# Shaping a nanobody against a PilZ domain protein

A phenylalanine stands out among the leucines, isoleucines and valines that line this site on a PilZ domain-containing protein from Pseudomonadota. All structures and binding effects here are computed rather than measured, and they may be mistaken.

Target: MKDTHRIEPREQVTLSLQLIGGGSGVIRDISASGLYFETDSEQQVGSLIDFEIELDTPGGPMKFKAQGQIVRIEPQGGRAGVGVKLLASRLVPVE

Starting nanobody: EVQLQASGGGFVQPGGSLRLSCAASGYTLSDVPVGWFRQAPGKEREFVSAINPAGVDGTYYADSVKGRFTISRDNSKNTVYLQMNSLRAEDTATYYCAPIDLDYIYRKRQGYDYWGQGTQVTVSS

Modelled complex:
């Protein structure tokens, strides 16, 4: 759902996450309590995943590191659409 | 709707100190990272400091404030503080606080800026 005051952003950026242990995903939907992403990596409902999202934080490069539980997997044209409930999060430095 | 309220700004001479507070109602700050940000007139908003959730190690500072500013939290008061010491003219700005959660990441990446009201800090001779 788009905001009611939508003015086209000057730069649209695809949101990605990096899976700890390898692989990545494209985030398609975000809420305060979770997210939905698409990935080529095999995933299983009920599994815990650890992931990172890069922050655009001038003057202090940090990553958003989180753990979530996979609650839903849907086929998405040869890829997996994965719904995740967020369990914990923290900031970590970019190395 | 979550609103964080920054307060504690004022006028101070160079070398002086101020403590800013970031408080929330209807939102538990102890569960999320919280950041302080600032914006001077004619400049882009910049990161100042961040603190991880209660019980999770990690405080972070922009290089320009490291050693002078200290971020802390008091979970019994649902409040995050920014202690600013050795203030300089270049610290003059409006200061904002915000949770660094998934909603923050989404808004930031989509170009929407929902910072709420900030608190003015003016450092002047």
């Amino acid at each position: 759902m788009k905001d009611t005051h939508r003015i086209e952003p000057r730069e649209q950026v695809t949101l990605s996450l990096q899976l700890i242990g390898g692989g990545s995903g494209v985030i398609r939907d975000i809420s305060a309590s979770g997210l939905y992403f698409e990935t080529d990596s095999e995933q299983q409902v009920g599994s815990l995943i650890d992931f990172e999202i890069e922050l655009d934080t001038p003057g202090g490069p940090m990553k958003f590191k989180a753990q979530g539980q996979i609650v839903r997997i849907e086929p998405q044209g040869g890829r997996a659409g994965v719904g995740v409930k967020l369990l914990a999060s923290r900031l970590v430095p970019v190395e | 709707e979550v609103q964080l309220q920054a307060s504690g700004g004022g006028f101070v001479q160079p070398g002086g100190s101020l403590r800013l507070s970031c408080a929330a109602s209807g939102y538990t700050l102890s569960d999320v990272p919280v950041g302080w940000f600032r914006q001077a007139p004619g400049k882009e908003r910049e990161f100042v400091s961040a603190i991880n959730p209660a019980g999770v190690d990690g405080t972070y500072y922009a290089d320009s404030v490291k050693g002078r500013f200290t971020i802390s939290r008091d979970n019994s008061k649902n409040t995050v503080y920014l202690q600013m010491n050795s203030l300089r003219a270049e610290d003059t700005a409006t200061y904002y606080c915000a949770p660094i959660d998934l909603d923050y990441i989404y808004r930031k990446r989509q170009g929407y800026d929902y910072w709420g009201q900030g608190t003015q800090v003016t450092v002047s001779s």

Numbering runs sequentially along each chain and follows no antibody scheme. The phenylalanine is target F64, which faces the nanobody's CDR3 loop. Each round alters the working design, meaning the best so far, and is judged against it.

## Round 1: Y106R

Binder Y106, in CDR3, rests against target I30. Is the Y106R variant worse at binding than the starting design?

Prediction: No, it is better, and R106 joins the working design. Arginine still lies against I30, so an aromatic ring seems unnecessary here, although that shared contact does not explain the gain.

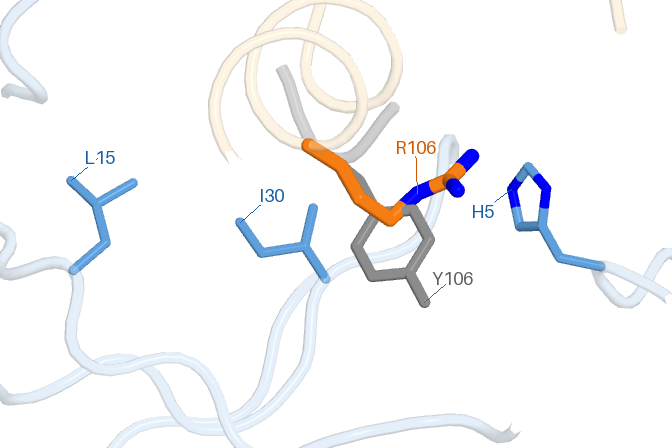
Y106R beside target H5, L15 and I30, with the old side chain gray, the new one orange and target residues blue. Throughout, dashed lines are the polar contacts of just the one model drawn; the discussion ignores those that don't recur across predictions.

## Round 2: L102P

Binder L102, also in CDR3, sits against target G34, F64 and L86. What does L102P do to complex formation?

Prediction: It is strongly disfavoured, so leucine stays. The nanobody shifts, proline meets target I30, I53 and F64, and framework F47 leaves target P61 and M62. Proline's short reach and constrained backbone probably both matter.

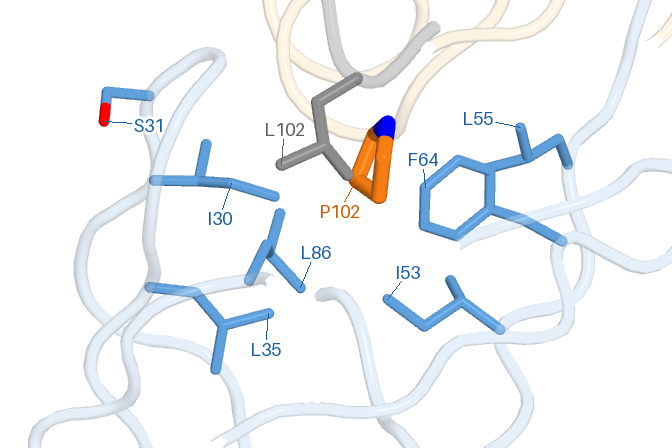
L102P with target I30, I53, F64 and L86.

## Round 3: N52L

In CDR2, binder N52 touches target R90 and L91 and hydrogen-bonds to the L91 backbone. Does binding get worse or better with N52L?

Prediction: Far worse, most likely, and N52 is retained. The nanobody adopts a different pose in which the leucine only grazes L91. Leucine's side chain cannot form the hydrogen bond, which probably helps position the binder on this strand.

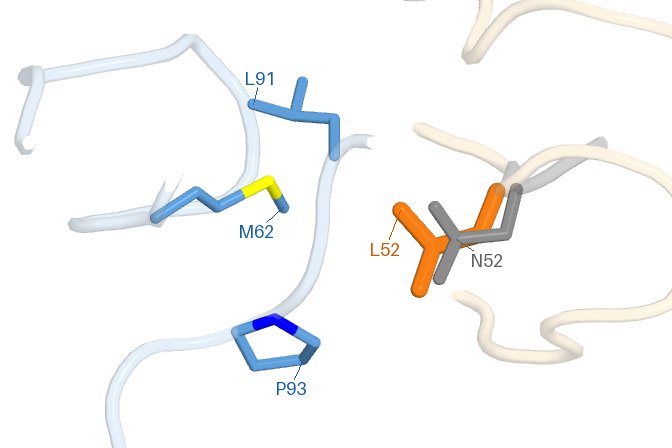
N52L near target M62, L91 and P93, with the old binder laid onto the new pose.

## Round 4: L102H and D103L

Binder L102 contacts target G34, F64 and L86, while its neighbour D103 meets target A32. Is a variant with L102H and D103L worse at binding than the working design?

Prediction: Yes, far worse, and the pair is dropped. In a shifted pose, histidine loses F64 and hydrogen-bonds to the backbone of target S31 and A32, while L103 still meets A32. The polar bonds may be poor compensation for lost hydrophobic packing, though this round cannot separate the changes.

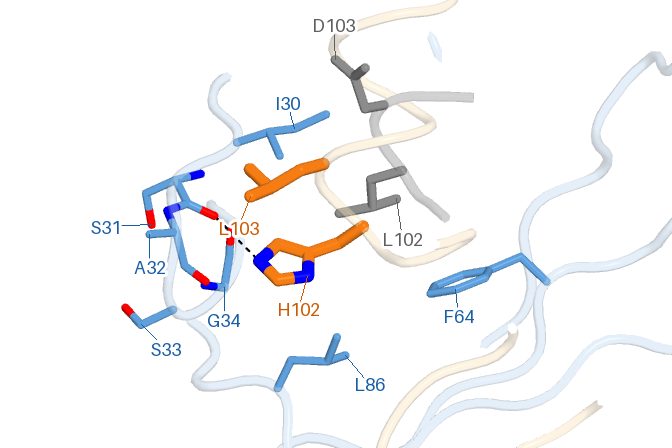
L102H and D103L with target S31, A32, G34 and F64.

## Round 5: I100P and R109Y

In CDR3, binder I100 touches target L55 and L91, and binder R109 lies along target V13, T14 and L15, hydrogen-bonding to T14. How do I100P and R109Y affect complex formation?

Prediction: It is strongly disfavoured, and neither change is kept. No reliable pose emerges, so contacts cannot explain the result. Proline may distort the loop, but either change could be responsible.

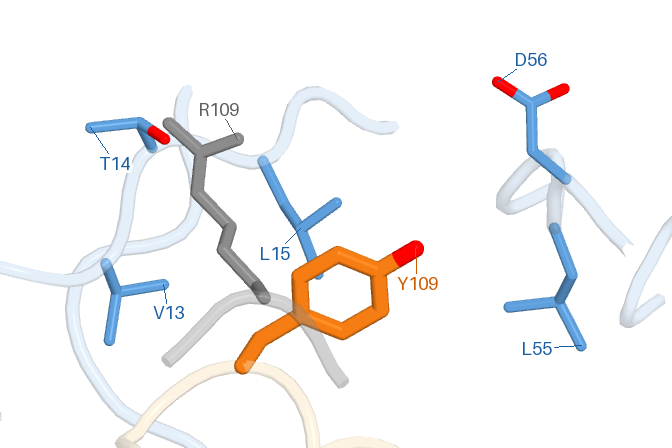
R109Y with target V13, T14 and L15.

## Round 6: L102V and Y104Q

Binder L102 leans on target G34, F64 and L86, and binder Y104, further along CDR3, hydrogen-bonds to target T57. Does binding get worse or better with L102V and Y104Q?

Prediction: Much worse, most likely, so the working design stands. The pose shifts, with valine keeping F64 but trading G34 and L86 for target L15, I30, I53 and L55. Glutamine finds no lasting partner. Both the shorter side chain at 102 and the missing hydrogen bond may contribute.

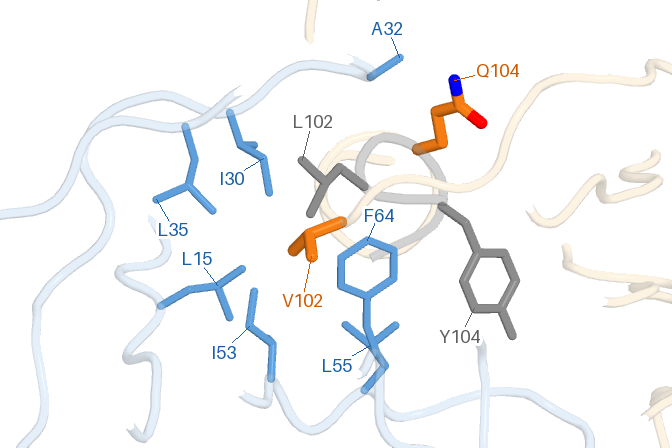
L102V and Y104Q with target L15, I30, I53, L55 and F64.

## Round 7: D101F and L102I

In CDR3, binder D101 only brushes target F64, while L102 contacts target G34, F64 and L86. Is a variant with D101F and L102I worse at binding?

Prediction: Yes, by a wide margin, and both are discarded. The nanobody shifts, the new phenylalanine merely skims F64 and L86, and isoleucine settles on target I30. Extra hydrophobic surface apparently offers little unless it fits closely.

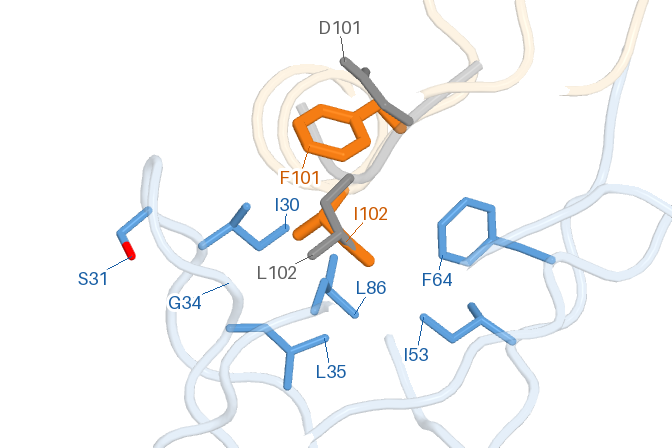
D101F and L102I with target I30, G34, F64 and L86.

## Round 8: I100M and R106Y

Binder I100 touches target L55 and L91, and binder R106 touches target I30. What happens to complex formation with I100M and R106Y?

Prediction: It is strongly disfavoured, so I100 and R106 remain. The pose shifts and methionine keeps L91 but loses L55, while tyrosine stays on I30. Undoing round 1 probably accounts for some of the loss, and the more flexible methionine may add to it.

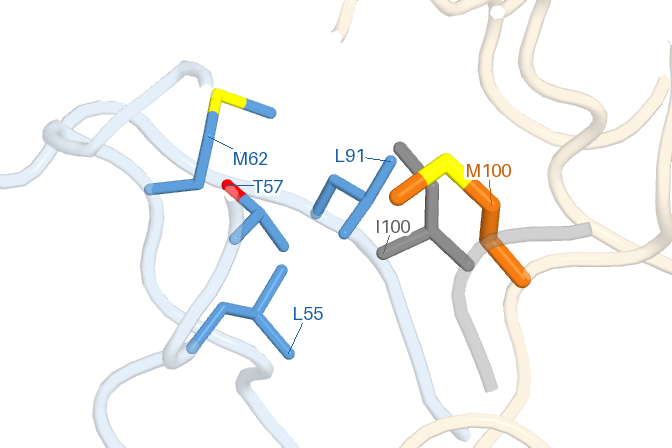
I100M with target L55, T57, M62 and L91.

## Round 9: D103L and R109F

Binder D103 meets target A32, and binder R109 runs along target V13 to L15 with a hydrogen bond to T14. Does binding get worse or better with D103L and R109F?

Prediction: Better, most likely, and both enter the working design. L103 covers target S31 and A32, F109 keeps V13 and L15 but gives up T14, and binder R106 gains a hydrogen bond to the target I30 backbone. Nonpolar side chains may suit these uncharged patches, though this round alone credits neither change.

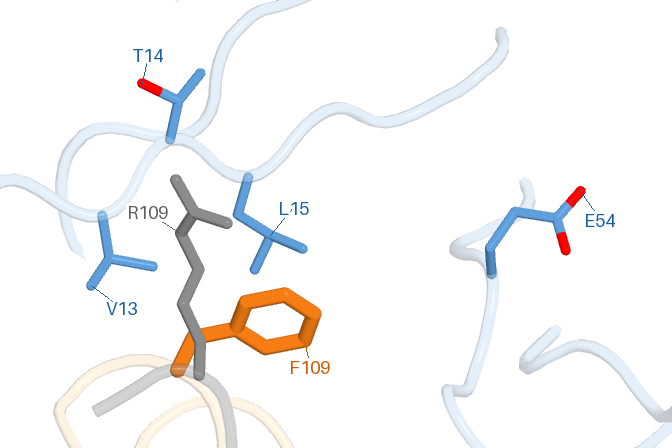
R109F with target V13, T14 and L15.

## Round 10: D57N and I105N

Binder D57, in CDR2, has no stable contact with the target, whereas I105, in CDR3, nestles against target I53, L55 and F64. Is a variant with D57N and I105N worse at binding?

Prediction: Yes, far worse, and neither is adopted. N57 remains unengaged. In a shifted pose, N105 keeps L55 and hydrogen-bonds to the backbone of target E54 and D56, but leaves I53 and F64, while binder R106 loses target I30. Placing a polar amide on a hydrophobic patch is the likelier cause, though it is not tested alone.

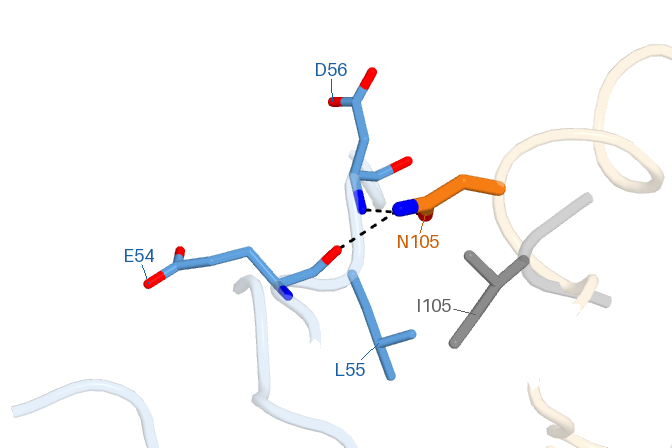
I105N near target E54, L55 and D56, with the old binder laid onto the new pose.

## Round 11: L102V and Y104M

Binder L102 now contacts target I30, G34, F64 and L86, while Y104 only grazes target L55 and T57. How does complex formation respond to L102V and Y104M?

Prediction: It is strongly disfavoured, and the working design is unchanged. The nanobody shifts, valine meets target I30, I53 and F64, and methionine makes no lasting contact. As in round 6, valine loses G34 and L86, hinting that it is too short, but both rounds also alter position 104.

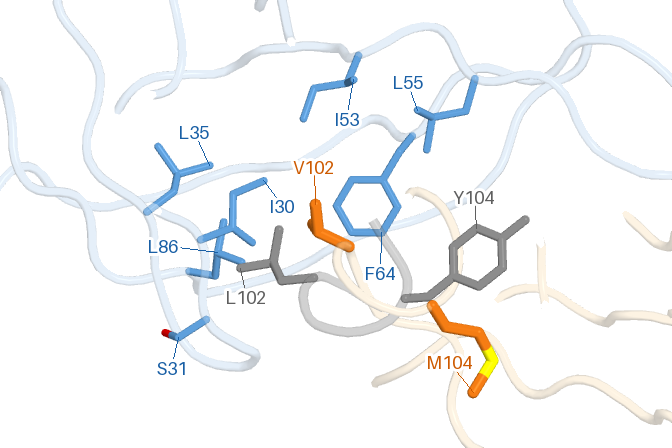
L102V and Y104M with target I30, I53, F64 and L86.

## Round 12: P33V and I100Y

Binder P33, in CDR1, lies against target R90 and L91, and binder I100 also touches L91. Does binding get worse or better with P33V and I100Y?

Prediction: Far worse, most likely, so both are set aside. The nanobody cannot be placed with confidence, leaving no contacts to interpret. Crowding near L91 or the loss of proline's rigidity is possible.

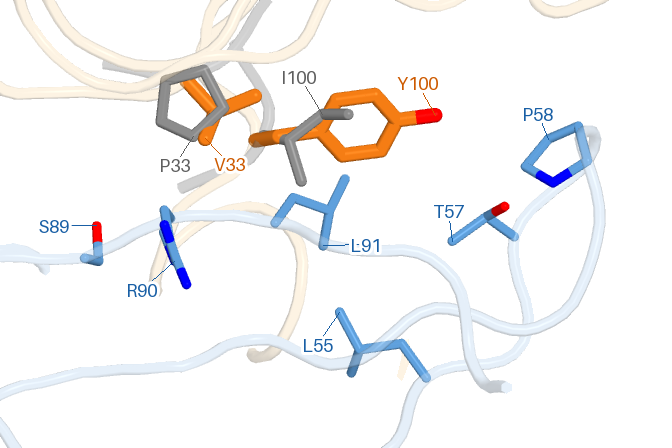
P33V and I100Y with target L55, S89, R90 and L91.

## Round 13: F109R

Binder F109 rests on target V13 and L15. Is the F109R variant, which restores the starting residue, worse at binding?

Prediction: No, it is about equivalent, and the working design keeps F109. Arginine still reaches L15, probably through its aliphatic stem. Because this variant retains L103 and fares about as well, D103L is the likely source of the gain in round 9.

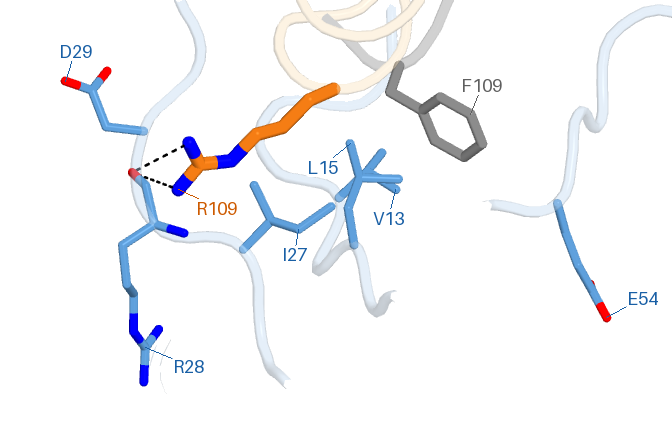
F109R with target V13, L15, D29 and E54.

## Round 14: A50L and Y112W

Binder A50, in CDR2, lightly touches target M62 and L91, and binder Y112, in CDR3, skims target I7 and R10. What do A50L and Y112W do to complex formation?

Prediction: It is disfavoured, and neither is carried forward. L50 presses on L91, while tryptophan finds no stable contact. Binder N52 loses its packing against L91 and framework Y60 leaves M62, suggesting that leucine crowds its neighbours, although Y112W may share the blame.

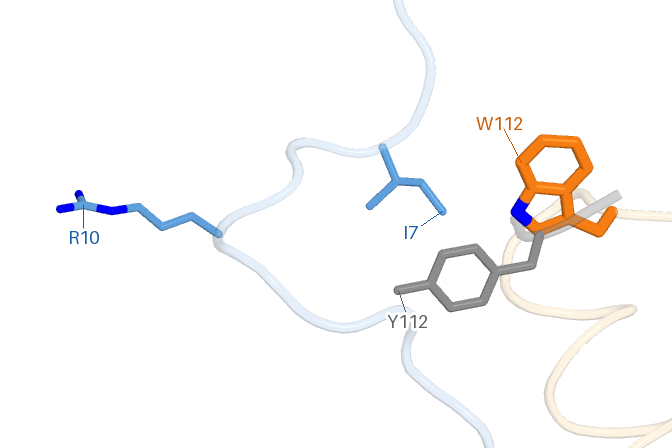
Y112W with target I7 and R10.

## Round 15: I105V

Binder I105 spans target I53, L55 and F64. Does binding get worse or better with I105V?

Prediction: Worse, most likely, so isoleucine stays. Valine holds I53 and F64 but loses L55, and binder R106 loses its hydrogen bond to target I30. Together with round 10, this suggests the patch needs both hydrophobic character and sufficient reach.

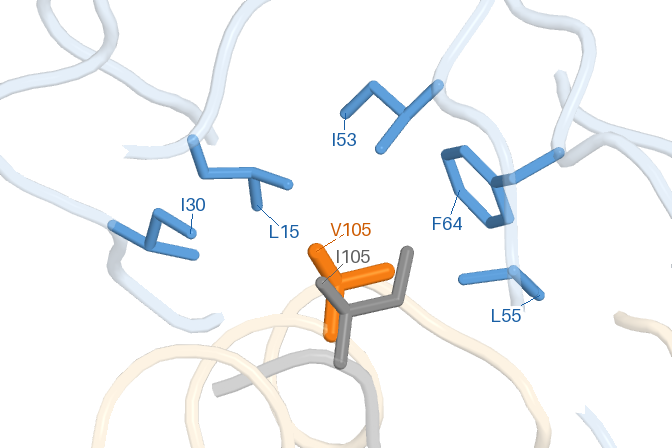
I105V with target I30, I53, L55 and F64.

## Round 16: L102I

Binder L102 sits among target I30, G34, F64 and L86. Is a variant with L102I alone worse at binding?

Prediction: Yes, far worse, and leucine is retained. Isoleucine keeps I30, F64 and L86 and exchanges G34 for target A32. So modest a difference in contacts hardly explains so large a loss, but branching closer to the backbone may fit poorly here.

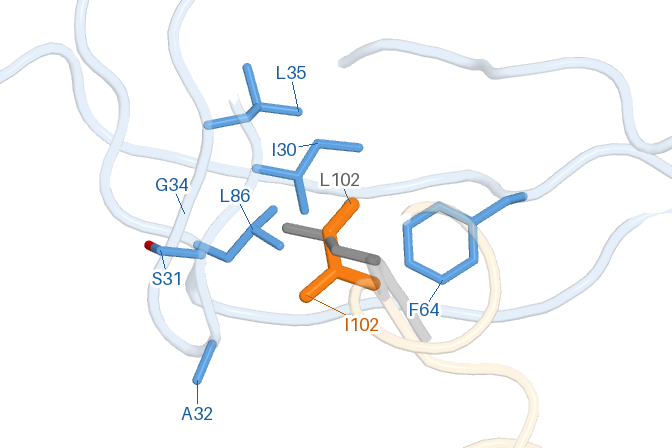
L102I with target I30, A32, G34, F64 and L86.

## Round 17: L102W

The working design again has L102 against target I30, G34, F64 and L86. How does L102W affect complex formation?

Prediction: It is strongly disfavoured, and L102 remains. Tryptophan leaves I30 and spreads onto target A32, L35, F51 and I53 while keeping the other contacts. Binder I105 loses I53, so the large ring may gain its contacts at a neighbour's expense.

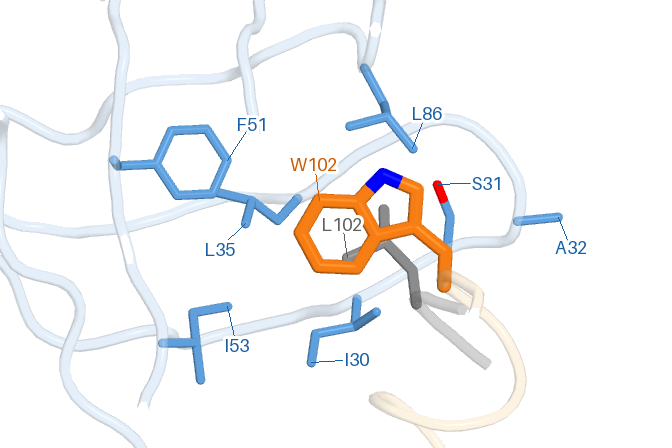
L102W with target A32, L35, F51, I53 and L86.

## Which design comes out on top?

The round 9 design, carrying D103L, Y106R and R109F, is the best overall. It is predicted to bind better than the starting nanobody, and its interface is modelled with confidence.

Final nanobody: EVQLQASGGGFVQPGGSLRLSCAASGYTLSDVPVGWFRQAPGKEREFVSAINPAGVDGTYYADSVKGRFTISRDNSKNTVYLQMNSLRAEDTATYYCAPIDLLYIRRKFQGYDYWGQGTQVTVSS

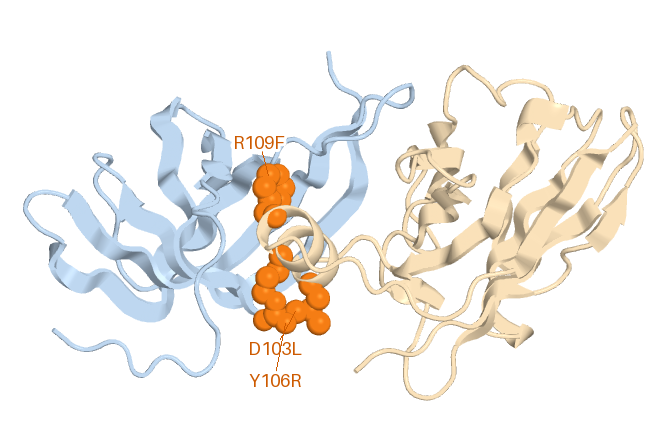
The whole final complex, with the target pale blue, the binder pale orange and the side chains from D103L, Y106R and R109F as orange spheres.

## What does this target want from a binder?

The predictions favour closely fitted aliphatic side chains around target F64. Binder position 102 prefers leucine over every alternative tried, even its isomer, and position 105 does best with isoleucine reaching target I53, L55 and F64. Nearby, they favour leucine at 103 against target S31 and A32, and arginine at 106 against target I30. Position 109 accepts phenylalanine or arginine.

A second patch centres on target L91, where binder P33 and I100 supply packing and binder N52 and Y60 hydrogen-bond to the backbone. The predictions favour leaving this arrangement intact, particularly the polar side chain at 52.

They argue against shortening, rebranching or enlarging L102, trimming I105 and making position 52 hydrophobic. Paired changes also suggest caution with a polar residue at 105, replacements for I100 and extra bulk near target L91. On this surface, added contacts or hydrogen bonds do not by themselves improve predicted binding.